Researcher: How does an antibody grip a surface of helices and loops that is rich in acidic and polar side chains and offers little hydrophobic area? The target is NAD(P)H-dependent oxidoreductase subunit E from Francisella tularensis.

Target sequence: MSLVDLKSPQAREDIDRVLSKLPADQRRSAILEGLHILKDQNGGYLTDDLQTALSEYLQVSNVDVYEVATFYCRNNLKPDG

Starting Fv: VH: QVQLQESGAEVMKPGASVKISCKATGYTFTNAGFEWMKQRPGGGLEYIGEISPSSGRAYYNEKFKGKATFTADTSSNTAYMQLSSLTSEDSAVYYCARFYQNNYYWGQGTTLTVSS VL: DIELTQSPATLSVTPGDSVSLSCRASQSVGGNLHWYQQKSHEPPRLLIKYATTLQSGIPSRFSGSGSGTDFTLSINSVETEDFGMYFCGQRSQLPFTFGGGTKLEIK

Folding the sequences together gives this model.
């Protein structure tokens, strides 16, 4: 879907696999794993555009993705993007 | 049919506060945020921010911190924006919107007039 | 904040003309740039999503191109219903931002 402009068919396939294991009303549960997938397929960098694209793909709020991404980067001791 | 219905037009005095509502109908399984935009007459659009209906967390564009406050009522699927300490600079049309299923749904707009 | 600069500010044309509208971003937005049409007293209508993808229900005379910082909206053979305001908007990073608009008006 909206990730077609972001990076790779492989990232979309991996995220879809995560989503296939979740009820439709629990797509927020895929935020952390989705960020990990996108980061790994972007050379280890989690950029702002990947975060907003993930929110659109998962149909969750941008603020919820941003909050998880901030926590993720702080706990991995890497700067965001 | 996904629809966003905003509250009606407002005429306010400087220094007052106003609360604009945005009710979503036609779908119940989205955690997509309620986004808010401002458009002054003859001007472009400004993104005010967003509230998550699920978490209640809000993002505010720095330009609107202290001016706008978001709340949401998940039971009625309604988001609210309060604008405080109104001035003539706040006279504009205010839109709520949601990006959902690869589409950007917009409310009809709420016209706010602050007469000074 | 990412600044979007649209040009020209006003474009006066006769129905049947073909036109191009420009949007330039102050930094890369990748492909997360969208085009909107707005008529008087209406909310914006999404025309082109992700720089190049035509939104369902939008006539094929509209097309979008570009990536990164330079984007173009093209209208082949303008029709009378196309007159109005056109905005670009980026959703690459918060806060999301919009261009100042191009007014398409009858000559």
């Amino acid at each position: 879907m909206s990730l077609v402009d972001l990076k790779s068919p492989q990232a979309r396939e991996d995220i879809d696999r995560v989503l296939s294991k979740l009820p439709a009303d629990q797509r927020r549960s895929a935020i952390l794993e989705g960020l990990h997938i996108l980061k790994d397929q972007n050379g280890g960098y989690l950029t702002d555009d990947l975060q907003t694209a993930l929110s659109e793909y998962l149909q969750v709020s941008n603020v919820d993705v941003y909050e998880v991404a901030t926590f993720y980067c702080r706990n991995n001791l890497k700067p965001d993007g | 049919q996904v629809q966003l219905q905003e509250s009606g037009a407002e005429v306010m005095k400087p220094g007052a506060s106003v609360k604009i509502s945005c009710k979503a109908t036609g779908y119940t399984f989205t955690n997509a945020g309620f986004e808010w935009m401002k458009q002054r007459p003859g001007g472009g659009l400004e993104y005010i921010g967003e509230i998550s209906p699920s978490s209640g967390r809000a993002y505010y564009n720095e330009k609107f911190k202290g001016k706008a406050t978001f709340t949401a009522d998940t039971s009625s699927n309604t988001a609210y924006m309060q604008l405080s300490s109104l001035t003539s600079e706040d006279s504009a049309v205010y839109y709520c919107a949601r990006f959902y299923q690869n589409n950007y749904y917009w409310g009809q707009g709420t016209t706010l007039t602050v007469s000074s | 904040d990412i600044e979007l600069t649209q040009s020209p500010a006003t474009l006066s044309v006769t129905p049947g003309d073909s036109v191009s509208l420009s949007c330039r971003a102050s930094q890369s937005v990748g492909g997360n740039l969208h085009w909107y049409q707005q008529k008087s007293h209406e909310p914006p209508r999404l025309l082109i999503k992700y720089a190049t993808t035509l939104q369902s229900g939008i006539p094929s005379r509209f097309s979008g191109s570009g990536s990164g910082t330079d984007f173009t909206l093209s209208i082949n053979s303008v029709e009378t219903e196309d007159f109005g305001m056109y905005f670009c908007g980026q959703r690459s990073q918060l806060p999301f931002t919009f261009g100042g608009g191009t007014k398409l008006e009858i000559k």

Modeller: All structures and binding outcomes here come from prediction, not measurement. Numbering is sequential along each chain; binder residues carry VH or VL, and unlabelled residues are the target's. Each variant is compared with the parent sequence, the best design so far.

Researcher: What happens with VH A32Y in CDR-H1 and VL L94F in CDR-L3?

Modeller: The variant is predicted to bind far worse. In the parent, VH A32 shares a backbone hydrogen bond with Q59, and VL L94 grazes N62. The model cannot place the variant reliably; the added rings may lack room.

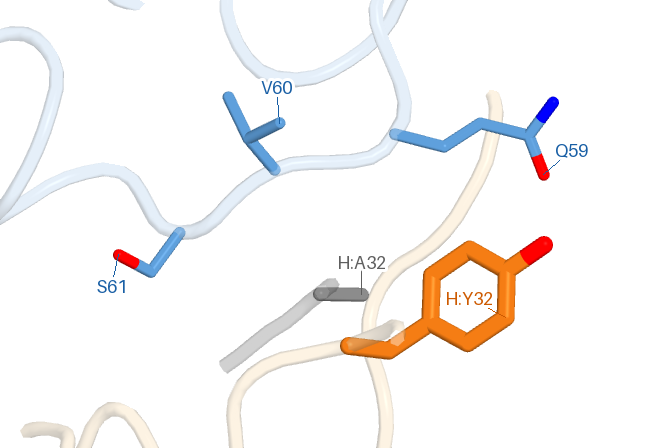
VH A32Y overlaid on the parent pose near Q59, V60 and S61, with the old side chain gray, the new orange and target residues blue. The close-ups each come from a single predicted structure, whose polar contacts are dashed; some don't hold up in repeat predictions, and the text doesn't count them.

Researcher: And VH Y59N in CDR-H2 with VH Y100N in CDR-H3?

Modeller: Predicted affinity decreases sharply. VH Y59 rests against V63, while VH Y100 brushes Q59. No dependable binding mode remains, perhaps because small, polar asparagine cannot replace an aromatic surface.

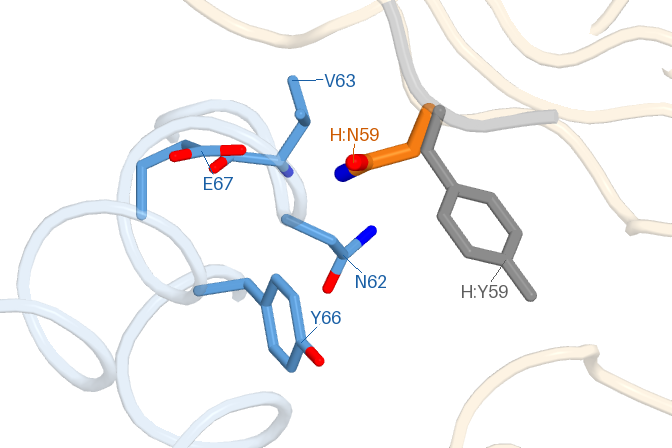
VH Y59N overlaid on the parent pose near N62, V63, Y66 and E67.

Researcher: What about VH G33Q in CDR-H1 and VH A58M in CDR-H2?

Modeller: The predicted effect is strongly negative. The small originals lightly touch the stretch from V60 to V63. Longer side chains may obstruct that approach, though the variant's placement is too uncertain to tell.

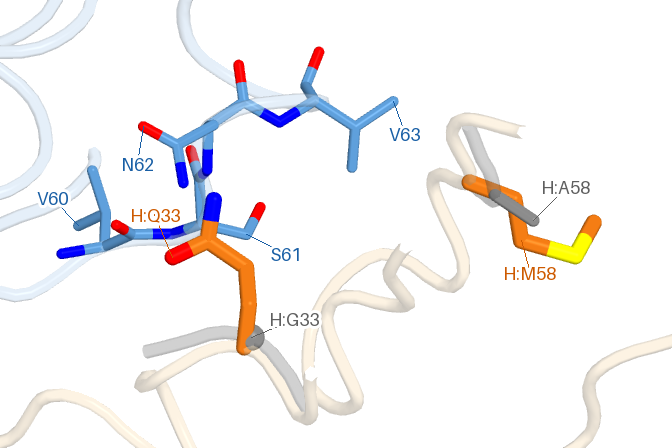
VH G33Q and VH A58M overlaid on the parent pose near V60 to V63.

Researcher: How do VH Q101D in CDR-H3 and VL N32H in CDR-L1 fare?

Modeller: Predicted affinity increases, and this becomes the parent sequence. VL N32 only skims the target, whereas VL H32 lies against D49 and A53 and hydrogen-bonds to the D49 backbone. VH position 101 loses its backbone bond to Q59, and VL Y50 loses contact with S2. The ring's better fit plausibly helps, but neither substitution is isolated.

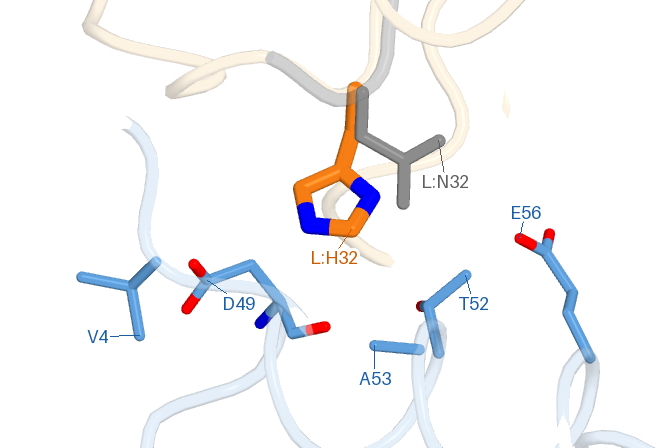
VL N32H with D49, T52, A53 and E56.

Researcher: What of VH S55N in CDR-H2 with VL R91N in CDR-L3?

Modeller: It is predicted to bind much worse. In the parent, VH S55 hydrogen-bonds to D64, and VL R91 forms a salt bridge with E56. The variant has no trustworthy placement; removing a positive charge from this acidic site could be costly.

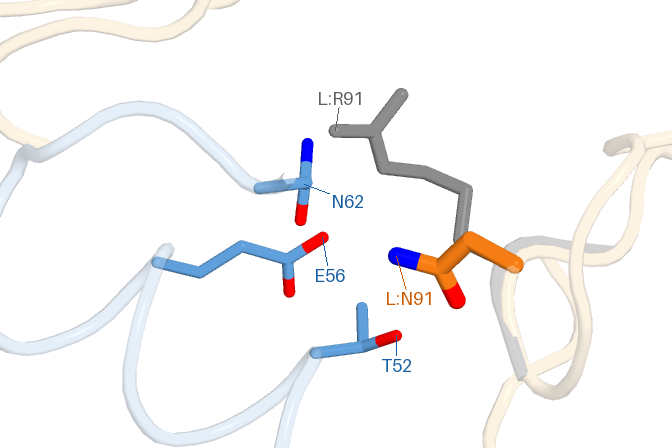
VL R91N overlaid on the parent pose near T52, E56 and N62.

Researcher: Suppose VL H32L comes with VL F96L in CDR-L3?

Modeller: Predicted affinity decreases steeply. VL L32 still touches D49 but loses A53 and the hydrogen bond. VL L96 gives up the ring's contacts with T52 and N62, and the binder shifts. Hydrophobicity alone seems insufficient without the rings' shape.

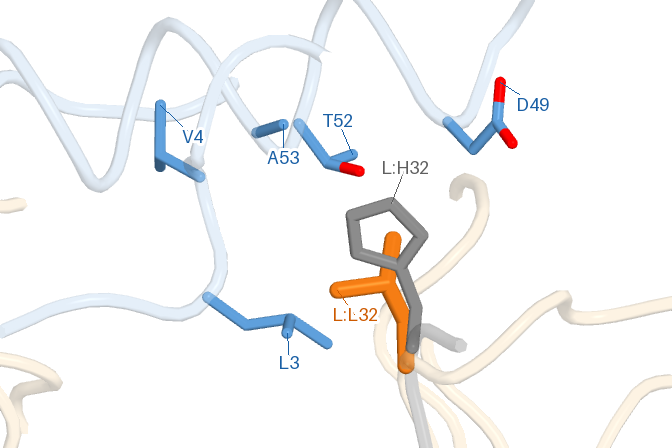
VL H32L with D49, T52 and A53.

Researcher: And VH R57V in CDR-H2 with VL Y50D in CDR-L2?

Modeller: The predicted effect is negative. VH V57 retains contact with V63 and E67, but without a positive charge. VL Y50's hydrogen bond to E56 gives way to two neighbouring carboxylates, which probably repel, and VL H32 loosens its hold.

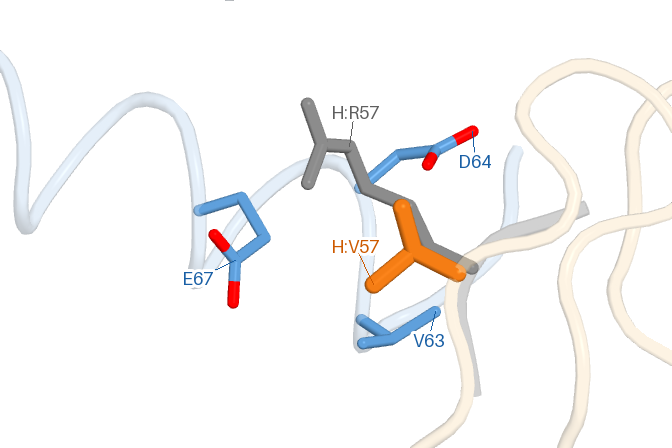
VH R57V with V63, D64 and E67.

Researcher: What comes of VH F99Y in CDR-H3 and VL S92K in CDR-L3?

Modeller: This variant is predicted to bind far worse. Either ring at VH 99 lies against E56. VL K92 touches D49 but loses serine's backbone hydrogen bond to it and forms no salt bridge. Added positive charge apparently needs suitable geometry, though the tyrosine may also matter.

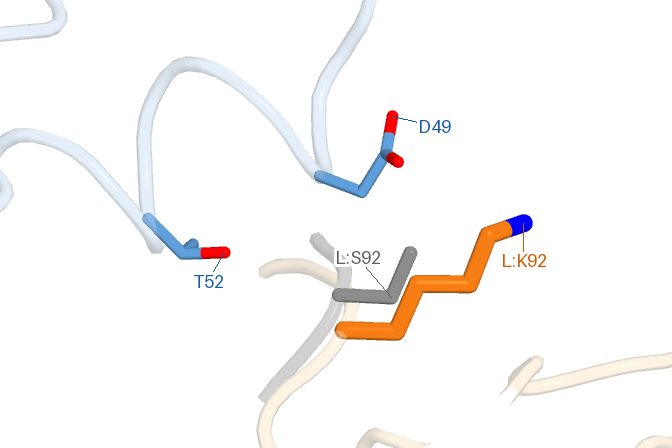
VL S92K with D49 and T52.

Researcher: How about VH S52L in CDR-H2 with VH Y100E?

Modeller: The predicted effect is large and negative. Leucine cannot reproduce VH S52's hydrogen bond to D64, and glutamate replaces a ring resting on Q59 with another acid. The model settles on no reliable complex, so either could be responsible.

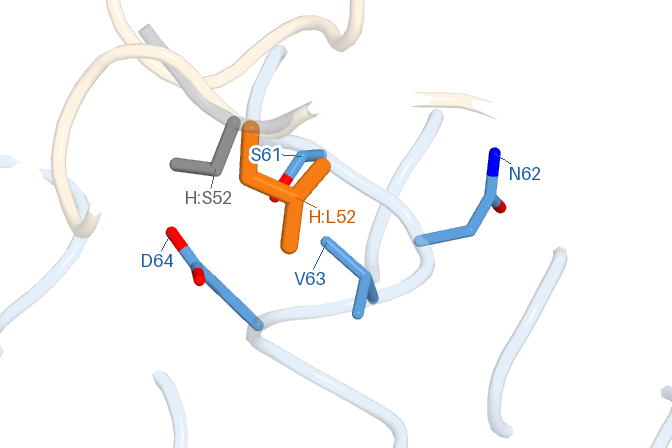
VH S52L overlaid on the parent pose near S61 to D64.

Researcher: And VH N31D in CDR-H1 with VH Y59F?

Modeller: The pair is predicted to bind better and joins the parent sequence. VH D31 keeps contact with R28 and V60 and a backbone bond to S61, losing the one to Q59. Its charge may complement R28, although no salt bridge appears. VH F59 covers V63 without needing a hydroxyl. VL H32's hydrogen bond also disappears, so the contacts alone do not explain the gain.

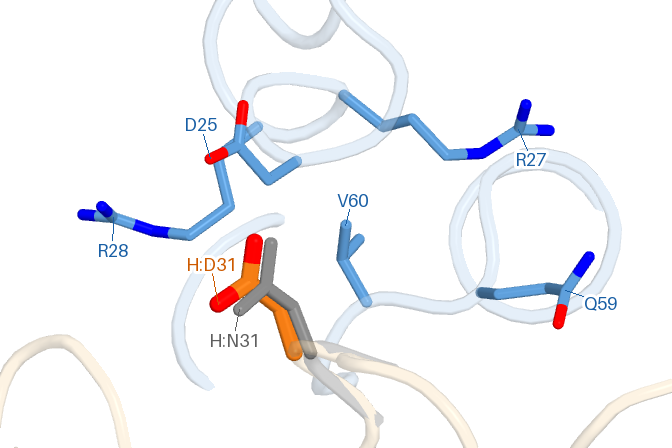
VH N31D with D25, R28, Q59 and V60.

Researcher: What do VH A32F and VL L94T do?

Modeller: Predicted affinity decreases greatly. VH F32 leans on Q59 but loses alanine's backbone bond, while VL T94 still only grazes N62. VH E50 and VL F96 lose interactions with N62, suggesting that the ring pushes this region apart.

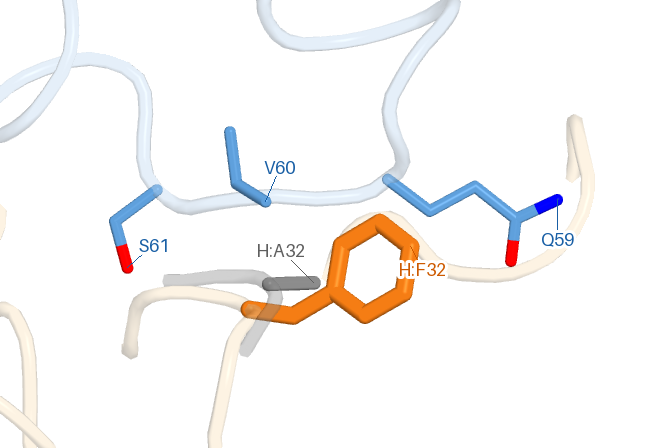
VH A32F with Q59, V60 and S61.

Researcher: What if VH D31N and VL H32N restore those starting residues?

Modeller: The variant is predicted to bind much worse. VH N31 regains its Q59 bond, but VL N32 no longer reaches A53, and VH D101 loses a backbone bond to Q59 that the current parent has. New hydrogen bonds to R28 and D48 elsewhere apparently cannot compensate.

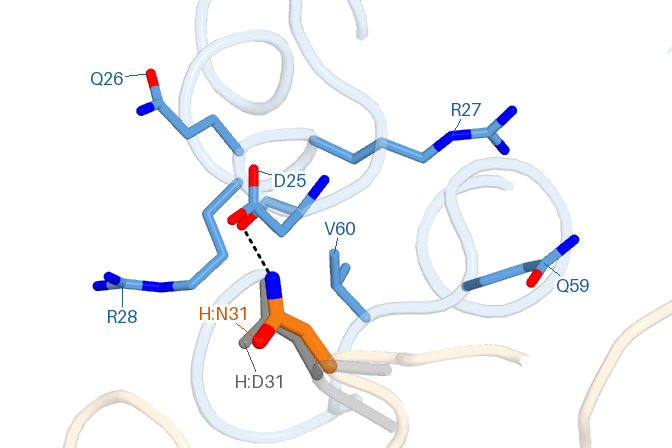
VH D31N with D25, R28, Q59 and V60.

Researcher: And VH D31N with VH F99R?

Modeller: Here the predicted effect is negative. VH N31 keeps aspartate's contacts, and VH R99 touches E56 as the ring does, without a salt bridge. VH T30, VH Y100 and VH D101 all lose interactions with Q59, which may explain the decline.

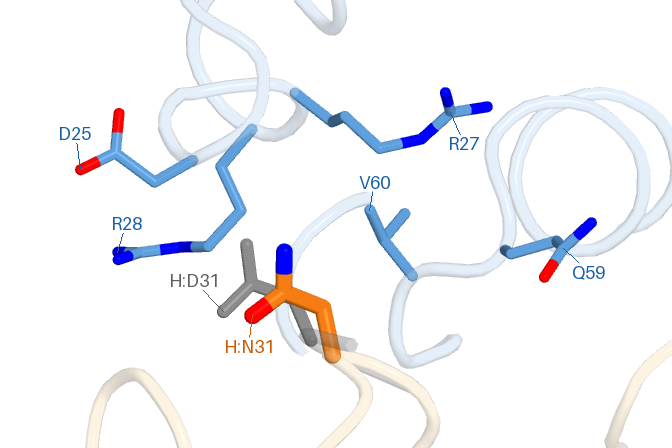
VH D31N with R28, Q59 and V60.

Researcher: What about VH D31N with VL Q55M in CDR-L2?

Modeller: Predicted affinity decreases. VH N31 adds a hydrogen bond to the D25 backbone, but VH D101 again loses its Q59 bond. Neither residue at VL 55 makes lasting target contact, so this points toward aspartate at VH 31, though an indirect methionine effect remains possible.

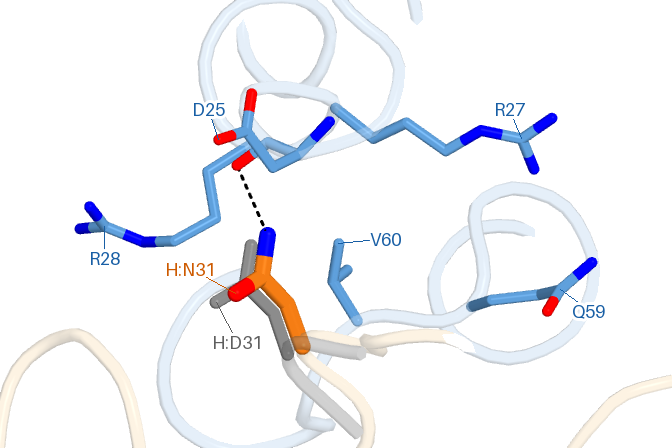
VH D31N with D25, R27, R28 and V60.

Researcher: How do VH T30S and VH E35R, both in CDR-H1, compare?

Modeller: They are predicted to bind worse. VH S30 loses threonine's hydrogen bond to the Q59 backbone. VH E35 only brushes N62; arginine also skims E56 without pairing with it. VH E50 loses a bond to N62, perhaps disturbed by its larger neighbour.

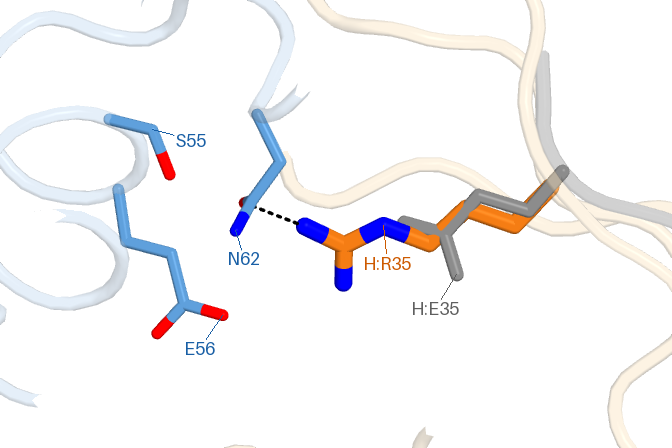
VH E35R with S55, E56 and N62.

Researcher: And VH S52T with VH R57G?

Modeller: The predicted effect is strongly negative, with no credible placement. Glycine removes VH R57's contact with V63 and its salt bridge to E67 in this parent. Threonine keeps a hydroxyl, but its methyl may hinder bonding to D64.

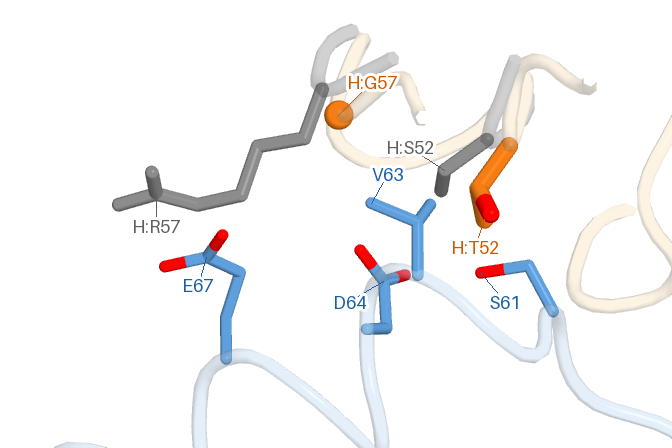
VH S52T and VH R57G overlaid on the parent pose near V63, D64 and E67.

Researcher: Which design comes out best, and what does this target want?

Modeller: The best carries VH N31D, VH Y59F, VH Q101D and VL N32H. It is predicted to bind far better than the start, with moderate confidence in the interface.

Final Fv: VH: QVQLQESGAEVMKPGASVKISCKATGYTFTDAGFEWMKQRPGGGLEYIGEISPSSGRAFYNEKFKGKATFTADTSSNTAYMQLSSLTSEDSAVYYCARFYDNNYYWGQGTTLTVSS VL: DIELTQSPATLSVTPGDSVSLSCRASQSVGGHLHWYQQKSHEPPRLLIKYATTLQSGIPSRFSGSGSGTDFTLSINSVETEDFGMYFCGQRSQLPFTFGGGTKLEIK

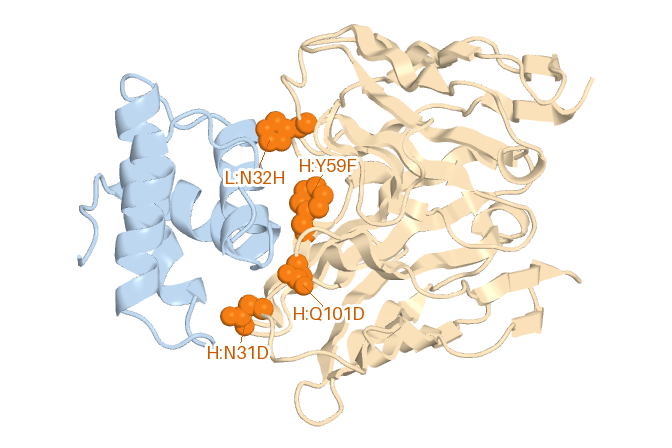
The final complex, target pale blue and binder pale orange, with side chains that differ from the start as orange spheres.

The predictions favor precise partners for the target's acids: VL R91 and VL Y50 at E56, VH R57 at E67, and the small hydroxyls of VH S52 and VH S55 at D64. Acidic residues suit particular spots, with VH D31 beside R28 and VH E50 hydrogen-bonding along N62 and V63.

They also favor rings at VL H32 against A53, VH F59 against V63, VL F96 against T52 and N62, and VH F99 and VH Y100 against E56 and Q59. Small residues at VH A32 and VL S92 appear to preserve backbone bonds. Since every substitution comes paired, these preferences are inferences. They argue against bulk at close backbone approaches, an acid at VL 50 facing E56, and positive charges that find no partner.